Client: The target is an XRE family transcriptional regulator from Bacillota, or possibly one domain of it: MYNNLEAEIARKKIKKPDIAEKIGRTYNTLNLKISGKYPFTYDEALIIHESFFPECDFKELFKKSDLKNVS

The starting binder is an antibody Fv: VH: QVQLVQSGAEVKKPGASVKVSCKAFGYTFTKYSIHWVRQAPGQGLEWVGWIGGYTGVTNYAQKFQGRVTMTRDTSISTAYMELSRLRSDDTAVYYCARSATKNSKTDIWGQGTMVTVSS VL: DIQMTQSPSSVSASVGDRVTIACRASESIDNYLNWYQQRPGKAPQLLIYAASNLQSGVPSRFSGSGSGTDFTLTINSLQPEDFATYYCQQQFDLPKTFGGGTKLEIK

In silico complex, binder last:
């Protein structure tokens, strides 16, 4: 699960369909990748970082967590 | 001038393959995805699939899975759609269109490529 | 797949008329809806993106509204060049489905 990525998406009010479009994936596939069920490719992660979150540290943004649905 | 220029009309027999090209001008090709849309004579628009310009990741409508392959060559800013095992109901004009990330804005369309499949 | 239902399938109108075309999605697509104009023998041209944003170079007599599932294209004061076929398309998710089209004919 990519908790930091989810947090930054919410903080910047970025729409997930725009992220999915940029990396060429379905909305559902993007959600499965963010949840950690499917991996991001390195290229997908680079594109997301560069296009939406260039101010974030890449490693921290894509840090995986064991926690699901943390509130 | 931003534009997409497609390859010329094709006449094919059933069972053959066709490969349509779509060359981009006047913009950074890798910053956009390319959609392929077809229109049979007298019919509406039908989405065929999509390829990411940078990633090369593809997504196809279910009815074309196994028969369509979309590729691109970033060095010449060109996208391709190959449709195999052609049948008469594949006769259509095939369009490419670029799509921006934000709101999936599809602002530029190619002129279309007529593919005729006749026995 | 997200189904797009467009109505009416055809409409006859006169120059100067106001025309409204509807598009309904089978599930919420937020504002991810495009409207296109297609003249006979030509490629589609983008009119409206994100439900209500006018594409550059499109006359202001065209407008779009709606969000969620119900969308409308309005053409105020029809001109001779507006007699064409109009399509909606959802851009929310793959496959990027189209409505069936609305043919706008001169009365």
């Amino acid at each position: 699960m990519y908790n930091n990525l989810e947090a930054e998406i919410a903080r910047k009010k970025i729409k997930k369909p725009d992220i999915a479009e940029k990396i060429g994936r379905t909305y559902n596939t993007l959600n499965l990748k963010i949840s950690g069920k499917y991996p991001f490719t390195y290229d997908e992660a680079l594109i997301i970082h560069e296009s939406f979150f260039p101010e974030c540290d890449f490693k921290e943004l894509f840090k995986k967590s064991d926690l699901k649905n943390v509130s | 001038q931003v534009q997409l220029v497609q390859s010329g009309a094709e006449v094919k027999k059933p069972g053959a393959s066709v490969k349509v090209s779509c060359k981009a001008f006047g913009y950074t090709f890798t910053k956009y995805s390319i959609h392929w849309v077809r229109q049979a004579p007298g019919q509406g628009l039908e989405w065929v699939g999509w390829i990411g310009g940078y990633t090369g990741v593809t997504n196809y409508a279910q009815k074309f899975q196994g028969r369509v392959t979309m590729t691109r060559d970033t060095s010449i800013s060109t996208a391709y759609m190959e449709l195999s095992r052609l049948r008469s109901d594949d006769t259509a004009v095939y369009y490419c269109a670029r799509s921006a990330t934000k709101n999936s804005k599809t602002d530029i369309w190619g002129q279309g490529t007529m593919v005729t499949v006749s026995s | 797949d997200i189904q797009m239902t467009q109505s009416p399938s055809s409409v006859s109108a006169s120059v100067g008329d106001r025309v409204t075309i509807a598009c309904r999605a089978s599930e919420s697509i937020d504002n991810y809806l495009n409207w296109y104009q297609q003249r006979p023998g030509k490629a589609p041209q983008l009119l409206i993106y994100a439900a209500s944003n006018l594409q550059s170079g499109v006359p202001s007599r065209f407008s779009g509204s709606g969000s969620g599932t119900d969308f409308t294209l309005t053409i105020n004061s029809l001109q001779p060049e507006d007699f064409a076929t109009y399509y909606c398309q959802q851009q929310f998710d793959l496959p990027k489905t189209f409505g069936g089209g609305t043919k706008l004919e001169i009365k």

Where does it sit?

Consultant: On a mostly helical patch running from Lys15 to Tyr27, joined by residues between Asp43 and Phe52. Target residues have no prefix, H: and L: mark the binder's heavy and light chains, and numbering is sequential along each chain. All structures and binding outcomes here are computed rather than measured.

Client: The first trial is H:Tyr54→Leu in CDR-H2, where the tyrosine rests against Ile47. What happens?

Consultant: Predicted binding is about the same, so the start remains the running best. Leucine also meets Ile47, suggesting that this contact needs no aromatic ring.

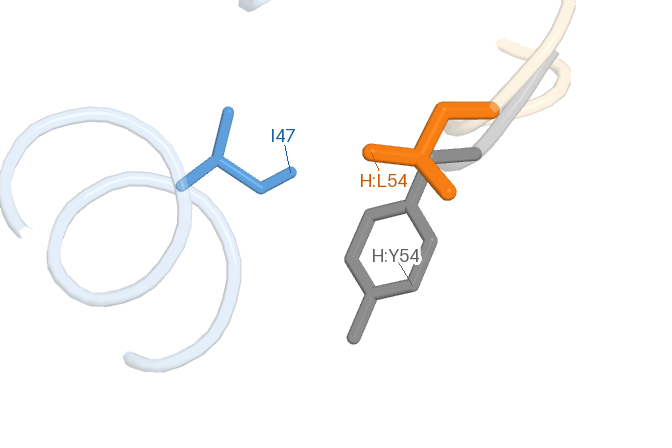
H:Tyr54→Leu beside Ile47, with the old side chain gray, the new one orange and the target blue. In every panel, a dashed line is a polar contact in that particular model; a bond that most other predictions lack is treated as absent in the text.

Client: What about L:Leu94→Thr in CDR-L3? The leucine just grazes Arg25 and Thr26.

Consultant: The calculation disfavors it and yields no reliable pose. Such light contacts explain little, though the lost nonpolar bulk may matter.

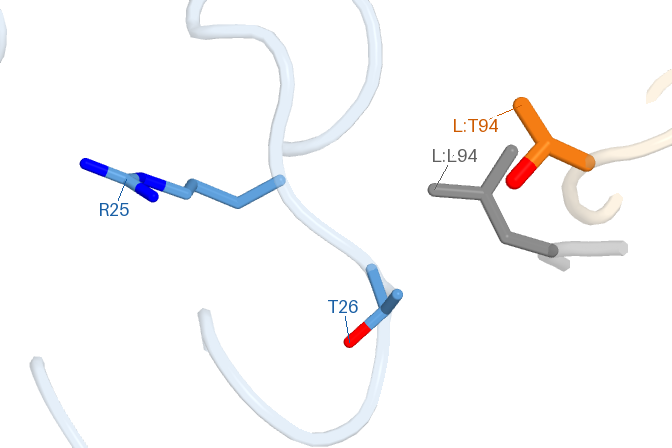
L:Leu94→Thr near Arg25 and Thr26.

Client: H:Ser33→Asp, in CDR-H1, replaces a serine that hydrogen-bonds to Glu21.

Consultant: This is predicted to boost binding and joins the running best. Aspartate forms a salt bridge with Lys22, which also gains contacts with H:Trp50 and H:Thr101. That probably outweighs the nearby negative charge of Glu21 and some lost contacts with Asp18 and Ile47.

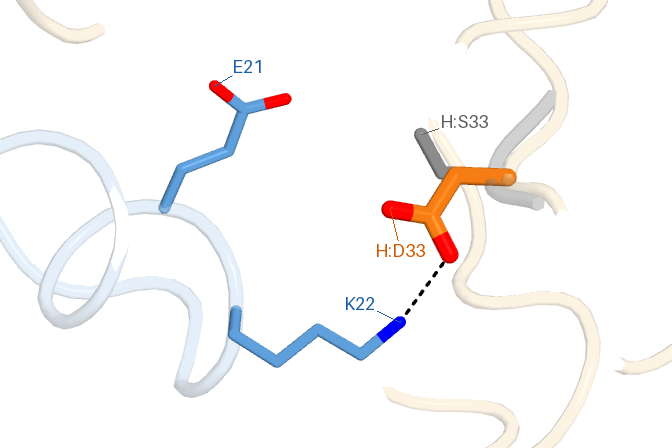
H:Ser33→Asp with Glu21 and Lys22, the old binder overlaid on the new pose.

Client: H:Tyr54 now hydrogen-bonds to Glu50. How does H:Tyr54→Lys fare?

Consultant: The modelled interface improves greatly, and the change is kept. Lysine only brushes Glu50, so direct contact doesn't explain the size of the gain. Attraction to this acidic helix, which leucine could not offer, is a plausible reason.

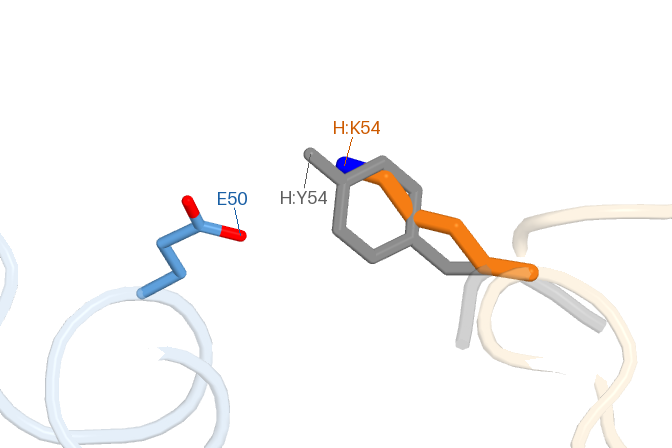
H:Tyr54→Lys beside Glu50.

Client: In CDR-H3, H:Thr101 touches Lys22 and Phe52 and hydrogen-bonds to that lysine. What does H:Thr101→Ile do?

Consultant: The predicted effect is negative, so threonine stays. Isoleucine touches both neighbours but has no hydroxyl, and the missing hydrogen bond is the likely cost.

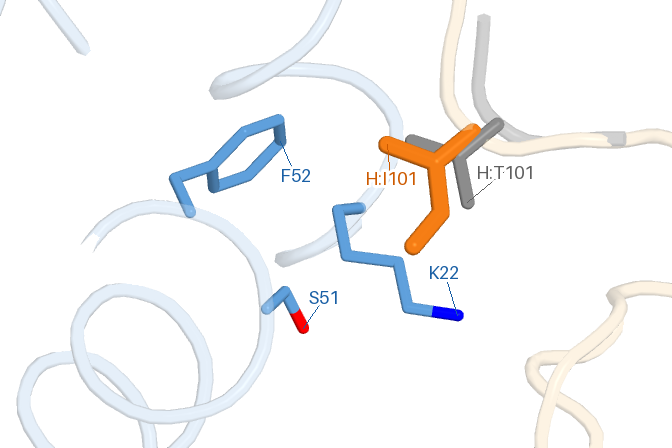
H:Thr101→Ile with Lys22, Ser51 and Phe52.

Client: And L:Phe92→Tyr? That CDR-L3 ring lies against Pro17 and Tyr27.

Consultant: It is predicted to diminish binding. Tyrosine keeps Pro17 but loses Tyr27, perhaps because the ring shifts to accommodate its hydroxyl.

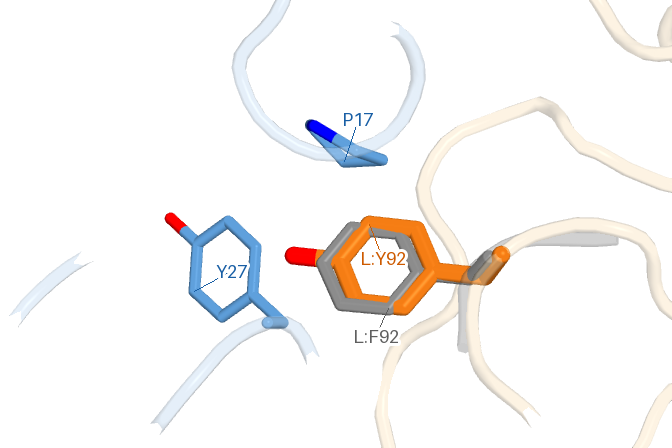
L:Phe92→Tyr with Pro17 and Tyr27.

Client: H:Val57→Trp changes a CDR-H2 residue that scarcely reaches Ile23, Gly24 and Ile47.

Consultant: Tryptophan is favored by the calculation and carried forward. It lies against Ile23, Asp43, Glu44 and Ile47, apparently covering surface that valine is too small to fill. Elsewhere, H:His35 and H:Ser99 gain hydrogen bonds to Glu21.

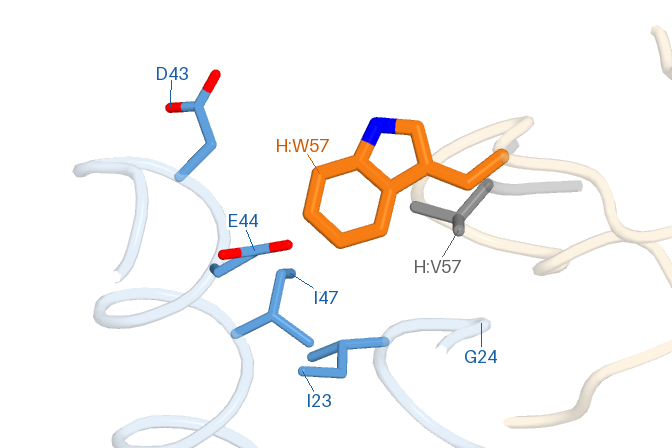
H:Val57→Trp among Ile23, Gly24, Asp43, Glu44 and Ile47.

Client: What of L:Asp93→Leu in CDR-L3? The aspartate contacts Thr26 and Tyr27 and hydrogen-bonds to the Tyr27 backbone.

Consultant: The modelled interface deteriorates sharply, and the binder cannot be placed with confidence. Leucine's side chain cannot accept a hydrogen bond, which suggests that the link to the target's backbone is an important anchor.

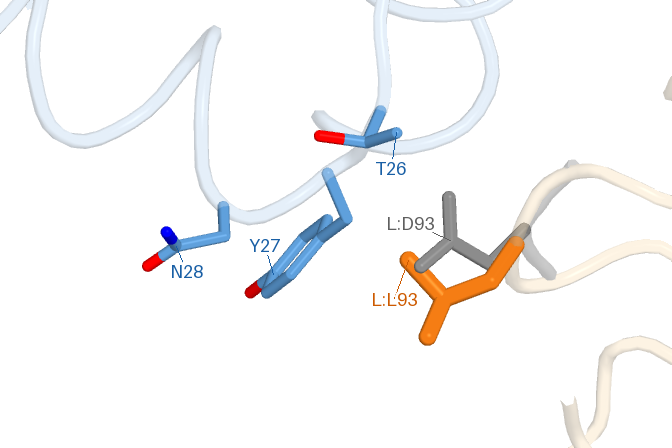
L:Asp93→Leu near Thr26, Tyr27 and Asn28, the variant overlaid on the earlier pose.

Client: H:Trp57→Lys puts a positive charge where the ring meets Ile23, Asp43, Glu44 and Ile47. What follows?

Consultant: A large drop in predicted binding. Lysine retains only Ile47 and forms no salt bridge with either acid. Broad coverage seems to count for more here than opposite charge.

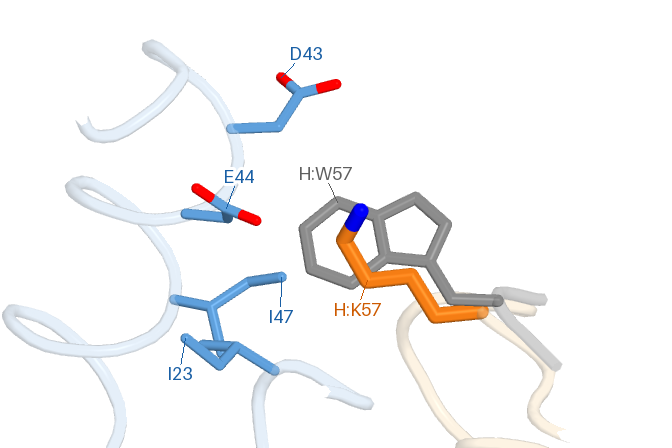
H:Trp57→Lys with Ile23, Asp43, Glu44 and Ile47.

Client: And H:Trp57→Ile, starting from those same contacts?

Consultant: It too is strongly disfavored by the calculation, so tryptophan stays. Isoleucine reaches only Ile47, and the bonds from H:His35 and H:Ser99 to Glu21 disappear. Taken with valine and lysine, this suggests that the position needs a large, flat surface, beyond simply being hydrophobic.

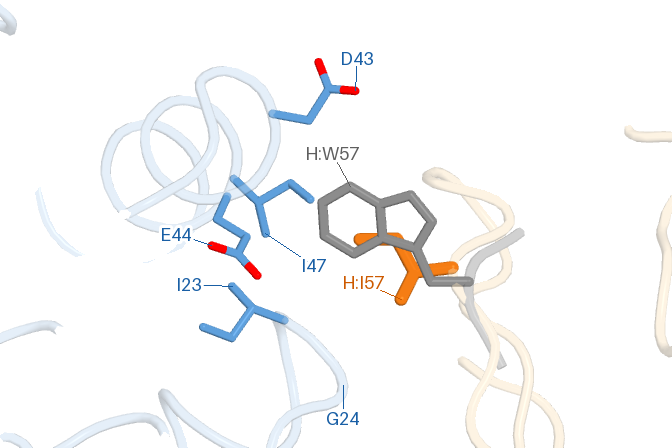
H:Trp57→Ile with Ile23, Gly24, Asp43, Glu44 and Ile47.

Client: L:Phe92→Glu exchanges the ring on Pro17 and Tyr27 for an acid.

Consultant: The predicted effect is strongly negative, with no dependable pose. Burying a charge against those two rings is probably costly. Since tyrosine also falls short, the spot appears to prefer a wholly nonpolar partner.

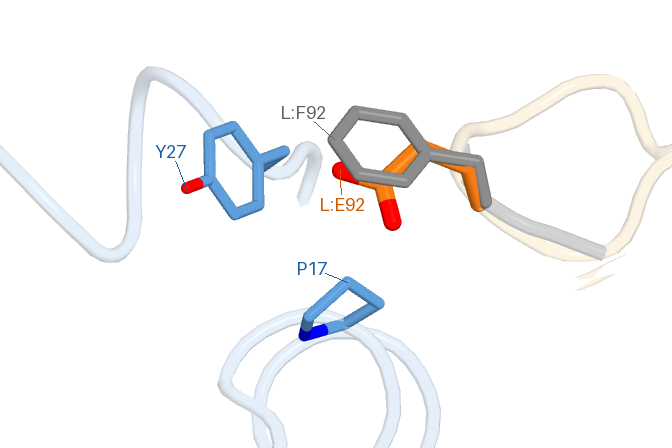
L:Phe92→Glu near Pro17 and Tyr27, the variant overlaid on the earlier pose.

Client: In CDR-L1, L:Tyr32 lies across Lys15, Pro17 and Asp18, hydrogen-bonding to Asp18. How about L:Tyr32→Val?

Consultant: That is predicted to diminish binding greatly, and no trustworthy pose emerges. Valine has neither the reach nor the hydroxyl, so it presumably gives up packing and hydrogen bonding together.

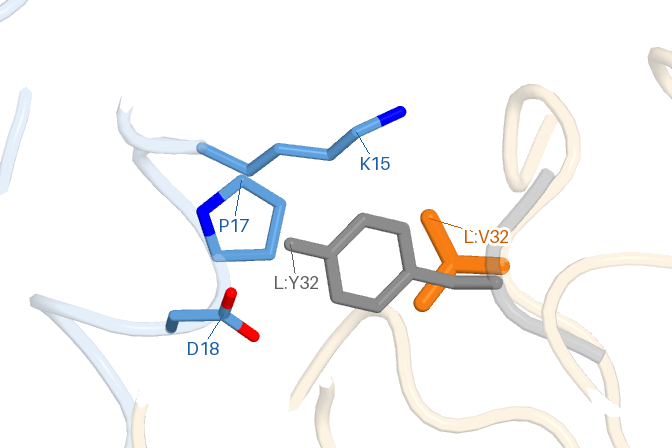
L:Tyr32→Val with Lys15, Pro17 and Asp18.

Client: L:Gln91→Gly removes a CDR-L3 side chain in marginal contact with Glu21.

Consultant: The modelled interface improves, and glycine enters the running best. Its own contact remains marginal, but H:Trp50 gains Ile23 and H:Asp33 no longer sits close to Glu21, while H:Thr101 loses its bond to Lys22. The extra room may let the interface resettle, though the contacts give no clear explanation.

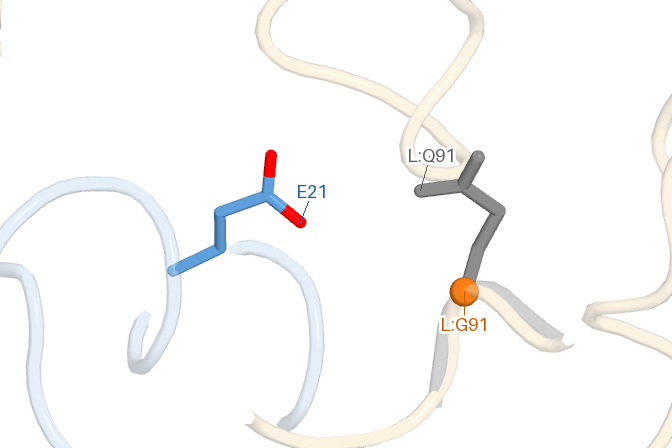
L:Gln91→Gly beside Glu21.

Client: What does H:Trp50→Met do? This CDR-H2 tryptophan spans Glu21, Lys22, Ile23 and Gly24.

Consultant: The calculation disfavors it. Methionine holds only Glu21, while H:Asp33 loses its Lys22 salt bridge and again approaches Glu21. The rigid ring probably both covers the end of this helix and helps position its neighbours.

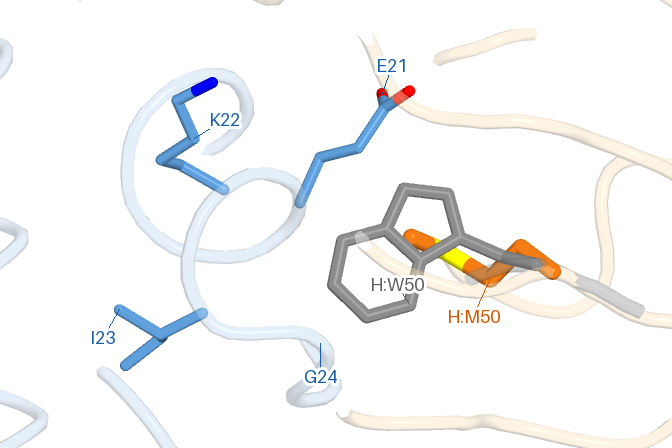
H:Trp50→Met with Glu21, Lys22, Ile23 and Gly24.

Client: H:Asn103→Lys alters a CDR-H3 residue whose backbone hydrogen-bonds to Asp18.

Consultant: The predicted effect is roughly neutral, and asparagine stays. The bond persists, as expected for one made by the backbone. Lost light-chain contacts with Lys15 may be offset by new ones with Arg25 and Glu21.

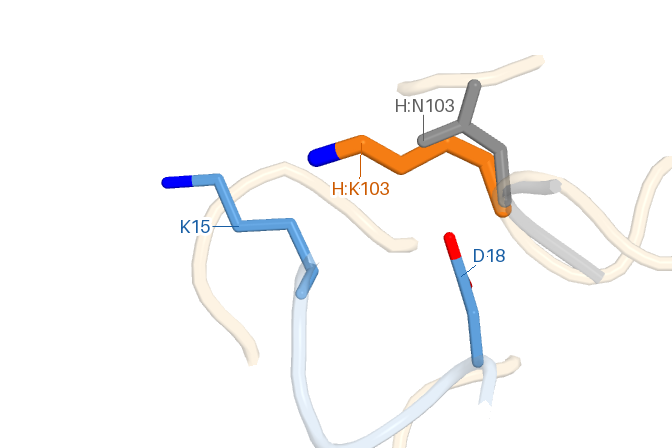
H:Asn103→Lys near Lys15 and Asp18.

Client: L:Leu94 now rests on Gly24. What about L:Leu94→Phe?

Consultant: It is predicted to boost binding and is kept. Phenylalanine covers Glu21, Gly24 and Arg25, although H:Trp50 loses Ile23 and H:Asp33 is near Glu21 again. Glycine leaves the target's backbone exposed, which likely suits a flat ring and fits the poorer result with small, polar threonine.

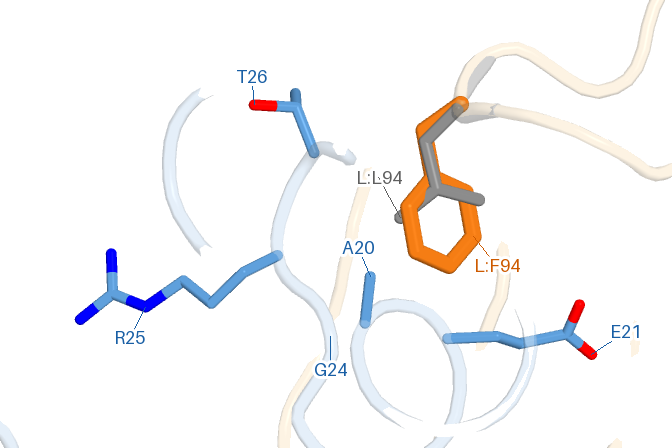
L:Leu94→Phe among Ala20, Glu21, Gly24, Arg25 and Thr26.

Client: Which design is best overall?

Consultant: The one with H:Ser33→Asp + H:Tyr54→Lys + H:Val57→Trp + L:Gln91→Gly + L:Leu94→Phe. The calculation favors it far above the start and models its interface confidently.

Its sequence is: VH: QVQLVQSGAEVKKPGASVKVSCKAFGYTFTKYDIHWVRQAPGQGLEWVGWIGGKTGWTNYAQKFQGRVTMTRDTSISTAYMELSRLRSDDTAVYYCARSATKNSKTDIWGQGTMVTVSS VL: DIQMTQSPSSVSASVGDRVTIACRASESIDNYLNWYQQRPGKAPQLLIYAASNLQSGVPSRFSGSGSGTDFTLTINSLQPEDFATYYCQQGFDFPKTFGGGTKLEIK

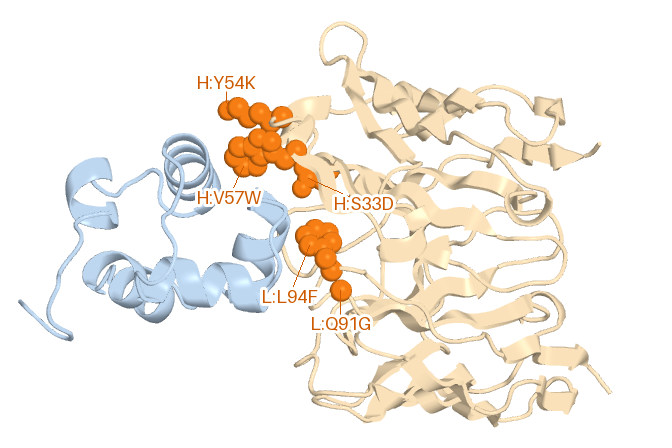
The whole final complex, with the target pale blue, the binder pale orange and side chains differing from the start as orange spheres.

Client: So what does this target want from a binder?

Consultant: The predictions favor broad aromatic contacts: H:Trp57 over Ile23 and the Asp43 to Ile47 stretch, H:Trp50 and L:Phe94 around Gly24, L:Phe92 on Pro17 and Tyr27, and L:Tyr32 across Lys15, Pro17 and Asp18.

Around these, they favor matched polar partners: H:Asp33 and the H:Thr101 hydroxyl for Lys22, L:Asp93 for the Tyr27 backbone, and H:Lys54, which forms a salt bridge with Glu50 in the final model. Glycine is preferred to glutamine at L:91, while H:103 works through its backbone and tolerates lysine.

They argue against shrinking the aromatic residues, adding polarity at L:92, or replacing the hydrogen-bonding side chains at L:93 and H:101 with hydrophobic ones. Charge has to be judged position by position: along the same acidic helix, lysine is predicted to help at H:54 but to be a poor substitute for the ring at H:57.